# Side-chain swaps in a minibinder against an rRNA methyltransferase

An arginine on a target loop marked this site, offering a positive charge near a patch of helical leucines, alanine and phenylalanine. The target was ribosomal RNA small subunit methyltransferase A from unclassified Elusimicrobiota, possibly a single domain of it.

Target sequence: MPKYSQVFLADKGICARIAAGLEGAAFDTLVEIGPGGGALTEHLFPVYGKRMKAVEIDPVLLPALRGRFPGLEIINADFLQADLSAAAGPGRAAFIGNLPYECSTAILDRTLFYDGLEIAVFMFQKEVARRITAAPGDSDYGALSLLTAARASAELLLDVGAGSFKPVPAVDSSVLVFRPRRFFAERASEDAFRALVKKAFSHRRKTLVNSLALCGVPKAAASAAVERLGLKQTARAQELPLQAYADLAVDLALR

Starting binder, 63 residues: SIYYFMAFLDKKERKEFLKLVKDHPEEHEKFLKDNAGKYDPKDPDFDLQLYGAAFQYLQKKYG

Co-folded model of the target and the binder:
């Protein structure tokens, strides 16, 4: 067993429900990330045919996948390093996958930055899905919540119990549907926002002002920016919604 | 993961980060090991905090 966890979804009814998350979307190419043993693939390939490709990092799985799904284009690559334009082709792309838990957030971020994205349907560990969908004030709200919200809506499709997998994993999973919803018009503005969010969440137990100060923002500048935005000096990073971080990034850039 | 952390860096910072890690790989790994206990592994931003601290440390020492 290679270092990538191989937990295969065994329940065909759940696989069908996950695949149905793509219904209603109009796209030119479907990319399955990490088909594994092909549990989702068997619900996708009959529908999408030559419009579908798969990206699989583990070469051990390729012979069986090719035997089960003749004609499916399988790219043996690490999705985090693959050329997404080459994999997804021209036009609008859909992405679907039961993501390996150790890379799931990185795969999500890369997918959300792909300009051709039409829809993504991804399974995560339940706690990761909670971080993605958390609201300001929730204990799970953090940098991942904000980075996701800046690029996409995220909607719970279904929860999947650990007993639906083989072997049985330690935790439950959740399937989310992502649709592009771009908050920032300019990449430079989004880069500034991302840099600010990194600093804000570096010291979660401190006030926002103090966390920024520990990350190189002069304390007087941070304090003044927070005041100009009408926020309390005691505000904490997890209390601010997306718009507040966007406004704060602009304010700090003017100084 | 390191890839996720790099998503928070601009192009200049990513280049600097990769160079520092390449130039000081054993010290980077030692920092991660020695300092992981300073952060709550249940914090949704644990990786951001730990890798961020490591980058800041290497920048200060070698930057």
């Amino acid at each position: 067993m290679p270092k990538y966890s191989q937990v295969f979804l065994a329940d065909k009814g759940i696989c069908a429900r996950i695949a149905a998350g793509l219904e209603g979307a109009a796209f030119d190419t479907l990319v399955e990330i990490g088909p594994g043993g092909g549990a989702l693939t068997e619900h996708l390939f009959p529908v999408y045919g030559k419009r579908m490709k798969a990206v699989e990092i583990d070469p051990v799985l390729l012979p069986a996948l090719r035997g089960r799904f003749p004609g499916l284009e399988i790219i043996n690559a690490d999705f985090l390093q693959a050329d997404l334009s080459a994999a997804a082709g021209p036009g609008r792309a859909a992405f679907i996958g039961n993501l390996p838990y150790e890379c799931s957030t990185a795969i999500l971020d890369r997918t959300l930055f792909y300009d051709g994205l039409e829809i993504a349907v991804f399974m995560f560990q339940k706690e990761v899905a909670r971080r993605i969908t958390a609201a300001p004030g929730d204990s799970d709200y953090g940098a991942l919540s904000l980075l996701t919200a800046a690029r996409a809506s995220a909607e719970l499709l279904l929860d999947v119990g650990a007993g639906s997998f083989k072997p049985v994993p330690a935790v439950d999973s959740s399937v989310l549907v992502f649709r592009p919803r771009r908050f920032f018009a300019e990449r430079a503005s989004e880069d500034a926002f991302r840099a600010l969010v990194k600093k804000a969440f570096s010291h979660r137990r401190k006030t926002l002002v103090n966390s920024l100060a520990l990350c190189g923002v002069p304390k007087a500048a941070a304090s003044a920016a927070v005041e100009r935005l009408g926020l309390k000096q005691t505000a904490r990073a997890q209390e601010l919604p997306l718009q507040a971080y966007a406004d704060l990034a602009v304010d700090l850039a003017l100084r | 993961s390191i890839y996720y952390f790099m998503a928070f860096l601009d192009k200049k910072e990513r280049k600097e980060f990769l160079k520092l890690v390449k130039d000081h790989p054993e010290e980077h790994e030692k920092f991660l090991k020695d300092n992981a206990g300073k952060y709550d592994p249940k914090d949704p931003d644990f990786d951001l905090q730990l890798y961020g601290a490591a980058f800041q440390y290497l920048q200060k020492k070698y930057g």

All structures and effects on binding were computed predictions, with nothing measured at the bench. Each step altered the best binder so far, called the reference.

## 1. Position 48

Leucine 48 to tyrosine changed a residue in the binder's fourth helix that rested against target Lys198. Predicted binding suffered, and the starting design remained the reference. No reliable pose emerged; the larger ring may have fitted poorly.

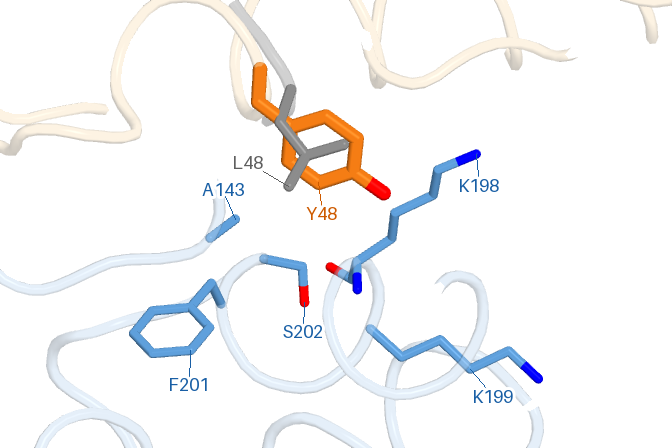
Leucine 48 to tyrosine near target Lys198 and Phe201, with the old side chain gray, the new one orange and target residues blue. The close-ups each come from a single predicted structure, whose polar contacts are dashed; the description keeps to bonds found in a majority of the models.

## 2. Positions 1 and 8

Serine 1 to asparagine came with phenylalanine 8 to leucine. Terminal Ser1 had grazed target Glu102, while Phe8, in the first helix, lay against target Ala143, Leu147 and Lys198. The computed verdict was beneficial, and this became the reference.

Asn1 hydrogen-bonded to the Glu102 backbone, and Leu8 kept only Leu147. Binder Ala7 also reached target Ala106, and binder Glu13 formed a salt bridge with target Lys198. The helix may have seated better, though either swap could have been responsible.

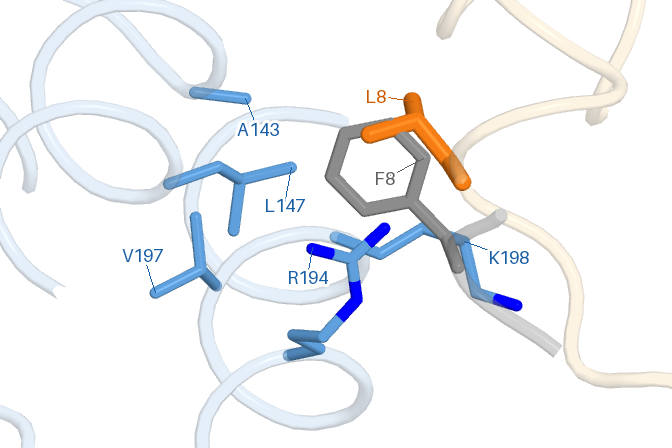
Phenylalanine 8 to leucine near target Ala143, Leu147 and Lys198.

## 3. Position 45

Aspartate 45 to tryptophan replaced a loop residue that touched target Gly142 and Phe201, hydrogen-bonded to the Ala143 backbone and formed a salt bridge with Arg204. Under this variant, modelled interaction was strongly disfavoured, with no dependable pose. A bulky, neutral indole probably could not replace the carboxylate's polar contacts.

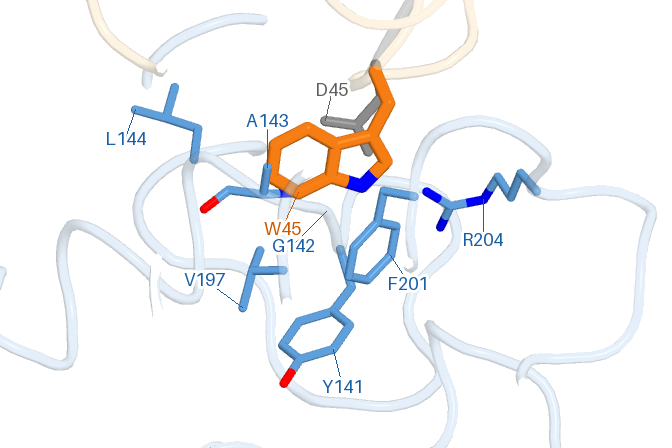
Aspartate 45 to tryptophan, laid onto the earlier pose near target Ala143, Phe201 and Arg204.

## 4. Positions 8 and 48

Leucine 8 to arginine accompanied leucine 48 to isoleucine. Leu8 had touched target Leu147, and Leu48 target Lys198 and Phe201. Predicted binding suffered badly, and the binder's placement became uncertain. A positive charge near Lys198, or a beta-branched side chain at 48, could have explained it.

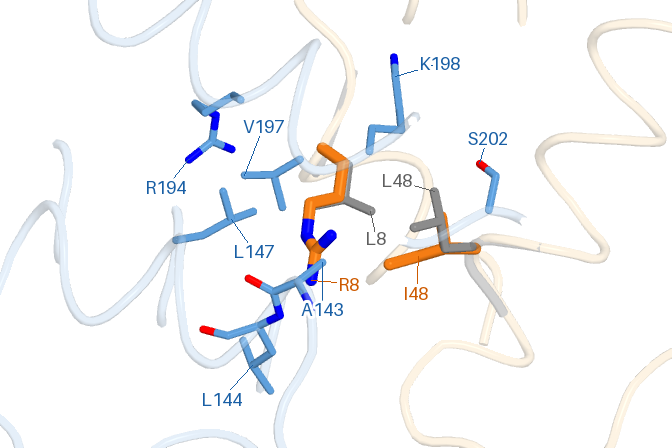
Leucine 8 to arginine and leucine 48 to isoleucine, overlaid on the earlier pose near target Leu147 and Lys198.

## 5. Position 45

Aspartate 45 to glutamate lengthened the loop acid that met target Gly142, Ala143, Phe201 and Arg204. The predicted verdict was beneficial, and Glu45 entered the reference.

It gave up the Arg204 salt bridge but hydrogen-bonded to the target backbone at Leu144 as well as Ala143. Binder Gln49 shifted its hydrogen bond from the backbone of target Phe201 to that of Arg204. The extra methylene plausibly let the acid reach the amides at the start of a target helix more easily.

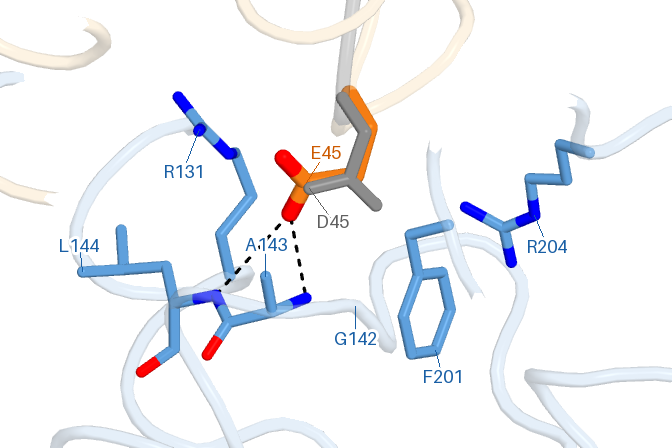
Aspartate 45 to glutamate near target Ala143, Leu144 and Arg204.

## 6. Positions 2 and 45

Isoleucine 2 to methionine was paired with glutamate 45 to aspartate. Ile2, in the first helix, had no persistent target contact; Glu45 held the target backbone at Ala143 and Leu144. Under this pair, computed interaction was disfavoured.

Met2 found no regular partner either. Asp45 regained the salt bridge to target Arg204 but lost Leu144, and binder Gln49 returned to target Phe201. This reversal of step 5 suggested that reach mattered more than that salt bridge.

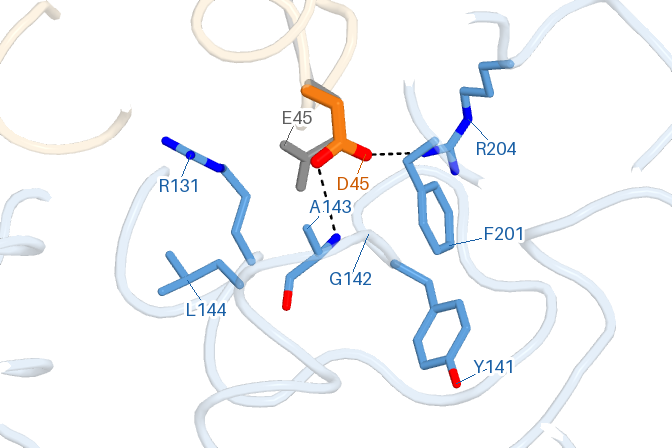
Glutamate 45 to aspartate near target Ala143, Leu144 and Arg204.

## 7. Positions 3 and 49

Tyrosine 3 to isoleucine came with glutamine 49 to leucine. Tyr3, in the first helix, had leaned on target Leu80, Glu102 and Cys103; Gln49, in the fourth, met target Ser202 and the Arg204 backbone. Predicted binding fell sharply, leaving no trustworthy pose. Losing either the broad ring or the hydrogen-bonding amide might have been enough.

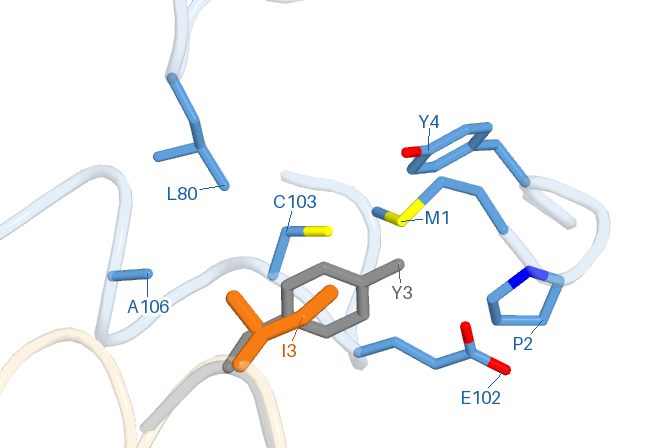
Tyrosine 3 to isoleucine, placed on the earlier pose near target Leu80, Glu102 and Cys103.

## 8. Position 8

Leucine 8 to phenylalanine restored the starting residue where Leu8 only brushed target Leu147 and Lys198. The computed verdict was strongly detrimental, with no settled pose. This isolated a preference for leucine in the current reference. Since the starting design had accommodated Phe8, the ring perhaps became awkward only alongside Asn1 or Glu45.

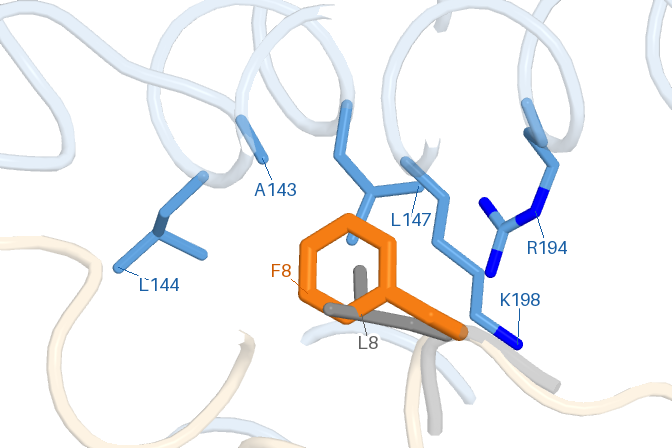
Leucine 8 to phenylalanine near target Leu147 and Lys198.

## 9. Position 4

Tyrosine 4 to leucine altered a first-helix residue that lay against target Thr105 and Leu144 and hydrogen-bonded to the latter's backbone. Modelled interaction was heavily disfavoured, and no convincing complex formed. Leucine offered neither ring nor hydroxyl, so it probably could not combine packing with a bond to the backbone.

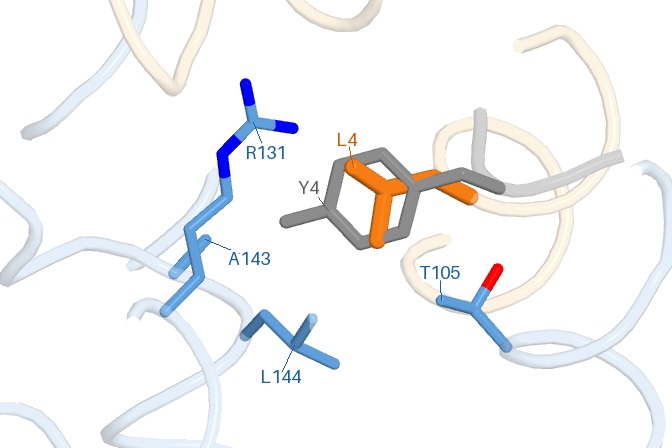
Tyrosine 4 to leucine near target Thr105 and Leu144.

## 10. Positions 7 and 44

Alanine 7 to tryptophan accompanied proline 44 to tyrosine. Ala7, in the first helix, had touched target Ala106 and Asp109, with a backbone hydrogen bond to Arg194. Loop residue Pro44 met target Arg131, Asp140 and Arg204, with a backbone hydrogen bond to Arg131. On the matter of these swaps, predicted binding suffered greatly. The pose was unresolved; either large ring may have crowded the interface.

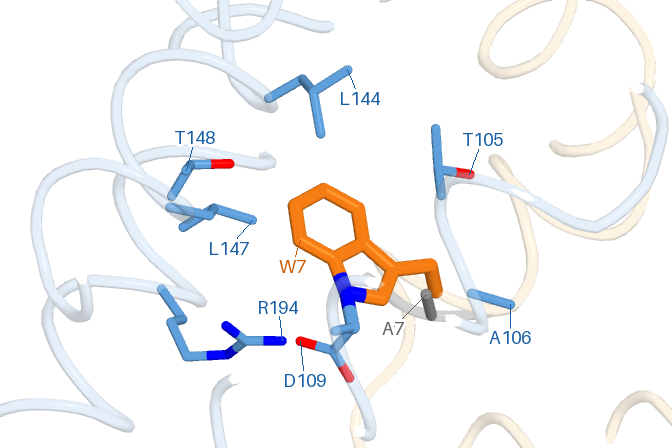
Alanine 7 to tryptophan near target Ala106, Asp109 and Arg194.

## 11. Positions 1 and 49

Asparagine 1 to serine came with glutamine 49 to methionine. The old residues had hydrogen-bonded to the target backbone at Glu102 and Arg204, respectively. The computed verdict was severely detrimental, without a reliable placement. Serine was perhaps too short, or methionine too nonpolar, to keep those bonds.

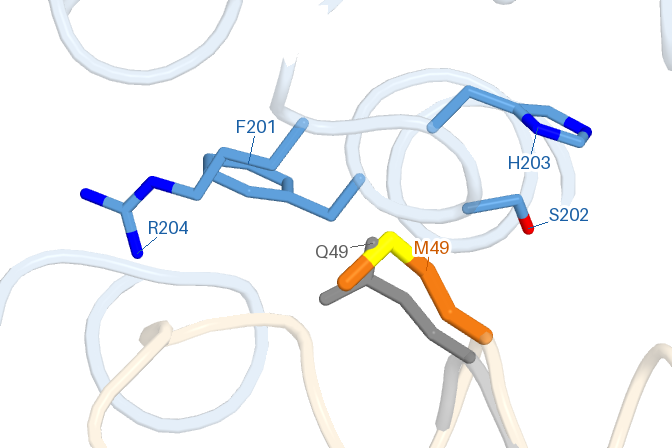
Glutamine 49 to methionine, overlaid on the earlier pose near target Ser202 and Arg204.

## 12. Position 48

Leucine 48 to glutamate put an acid where Leu48 rested on target Lys198 and Phe201. Under this variant, predicted interaction was strongly disfavoured, and the pose was uncertain. Together with step 1, this suggested that leucine's nonpolar shape counted for more than a possible charge pair with Lys198.

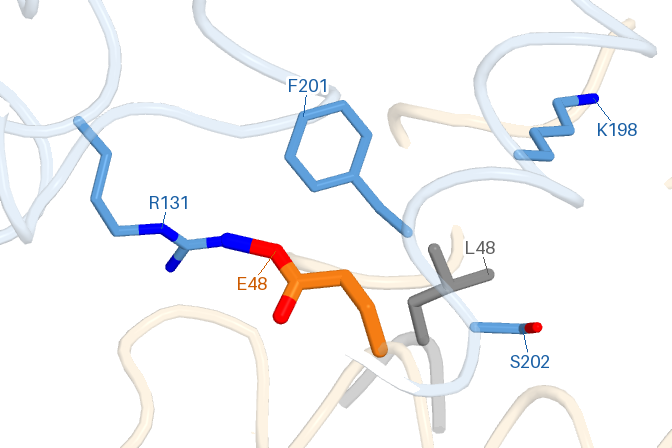
Leucine 48 to glutamate near target Lys198 and Phe201.

## 13. Position 7

Alanine 7 to isoleucine enlarged the side chain facing target Ala106 and Asp109. Predicted binding improved greatly, and Ile7 joined the reference.

It kept those contacts and the backbone hydrogen bond to target Arg194, and added target Thr105 and Leu147, probably filling space that alanine had left empty. Binder Leu8 settled against target Ala143 and Lys198, and binder Leu48 reached target Ser202. Binder Glu45 lost its packing against target Gly142 and Ala143 and its bond to Leu144, apparently an affordable cost.

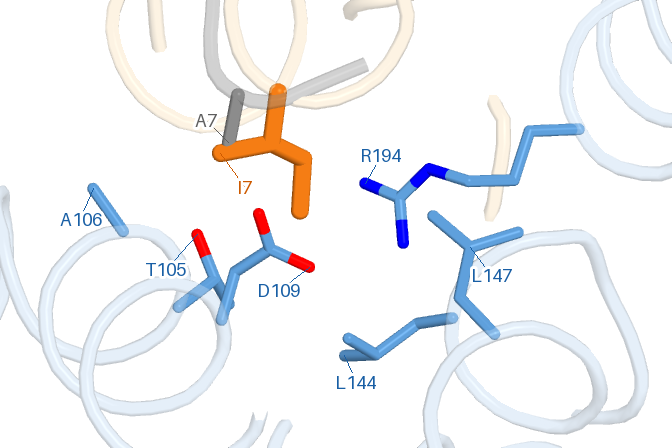
Alanine 7 to isoleucine near target Thr105, Ala106, Asp109 and Leu147.

## 14. Positions 9 and 44

Leucine 9 to aspartate and proline 44 to serine both changed loop residues. Leu9 had touched target Lys198, and Pro44 target Arg131, Asp140 and Arg204. The modelled verdict was highly detrimental, with no credible pose. Lost nonpolar packing or a more flexible loop could each have contributed.

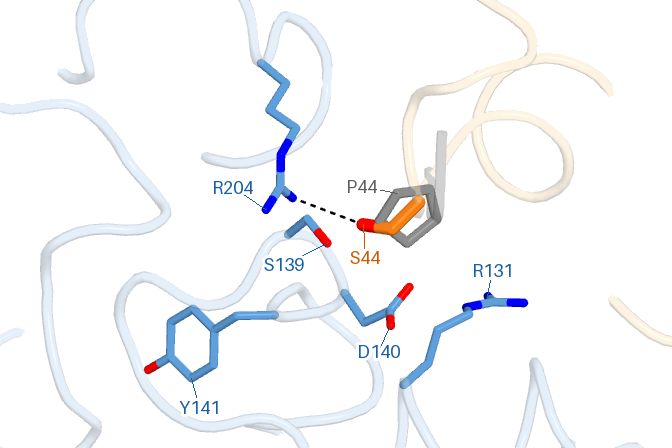
Proline 44 to serine near target Arg131, Asp140 and Arg204.

## 15. Positions 44 and 45

Proline 44 to asparagine accompanied glutamate 45 to proline. Pro44 had sat against target Arg131, Asp140 and Arg204, while Glu45 touched target Phe201 and Arg204 and bonded to the Ala143 backbone. Computed interaction was strongly disfavoured, and the binder could not be placed reliably. Moving the proline may have reshaped the loop, which had also lost a carboxylate.

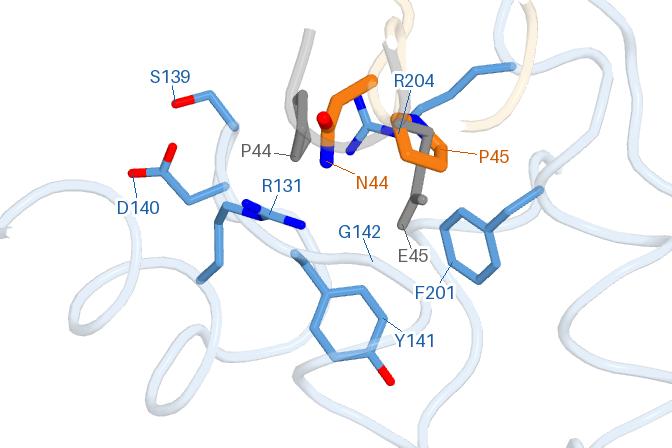
Proline 44 to asparagine and glutamate 45 to proline, laid onto the earlier pose near target Arg131, Phe201 and Arg204.

## 16. Positions 4 and 7

Tyrosine 4 to phenylalanine came with isoleucine 7 to leucine. Tyr4 had engaged target Thr105 and Leu144; Ile7 met target Thr105, Ala106, Asp109, Leu147 and Arg194. Predicted binding suffered badly.

Phe4 kept its packing and added target Ala143 but, lacking a hydroxyl, lost the Leu144 hydrogen bond. Leu7 lost Leu147 and Arg194, and binder Gln49 lost its bond to target Arg204. Both the hydroxyl and the branching may have mattered, but this step could not separate them.

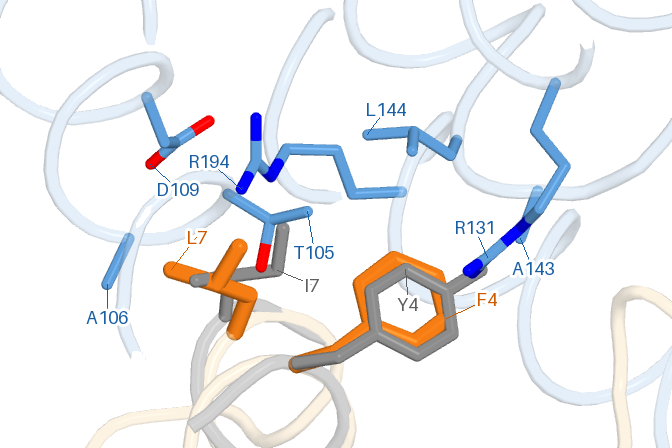
Tyrosine 4 to phenylalanine and isoleucine 7 to leucine near target Thr105, Leu144 and Arg194.

## What the predictions favoured

The best design came from step 13. It carried Asn1, Ile7, Leu8 and Glu45, and was predicted to bind far better than the start, with a confidently modelled interface.

Final sequence: NIYYFMILLDKKERKEFLKLVKDHPEEHEKFLKDNAGKYDPKDPEFDLQLYGAAFQYLQKKYG

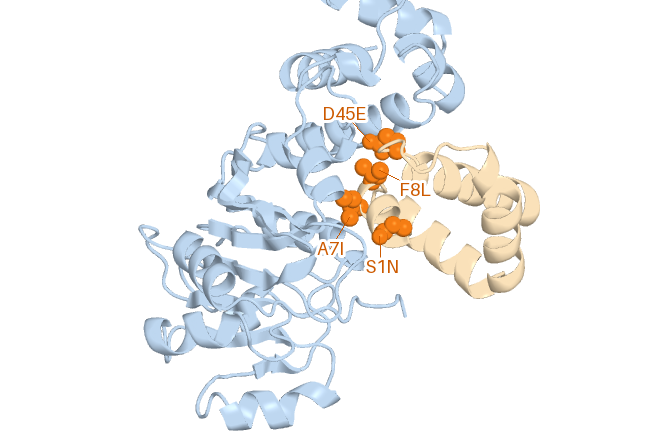
The final complex, with the target pale blue, the binder pale orange and side chains differing from the start as orange spheres.

The predictions favoured two binder patches. On the first helix, they preferred isoleucine at 7, spanning target Thr105 to Leu147; tyrosine at 4, combining packing with a hydrogen bond to the target's Leu144 backbone; and leucine over phenylalanine at 8. In the other patch, they preferred glutamate at 45, reaching the target's Ala143 backbone, and nonpolar leucine at 48 against target Phe201.

Binder Asn1, Tyr3, Leu9, Pro44 and Gln49 looked worth keeping, although they were changed only in pairs. Binder Glu13 and Asp43 formed salt bridges with target Lys198 and Arg204 but were never varied. The predictions argued against the aromatic rings tried at 8, 45 and 48, an acid at 48, and shortening Glu45 to recover a salt bridge. Despite the site's positive charges, they appeared to favour well-fitted packing and hydrogen bonds to the target backbone above all.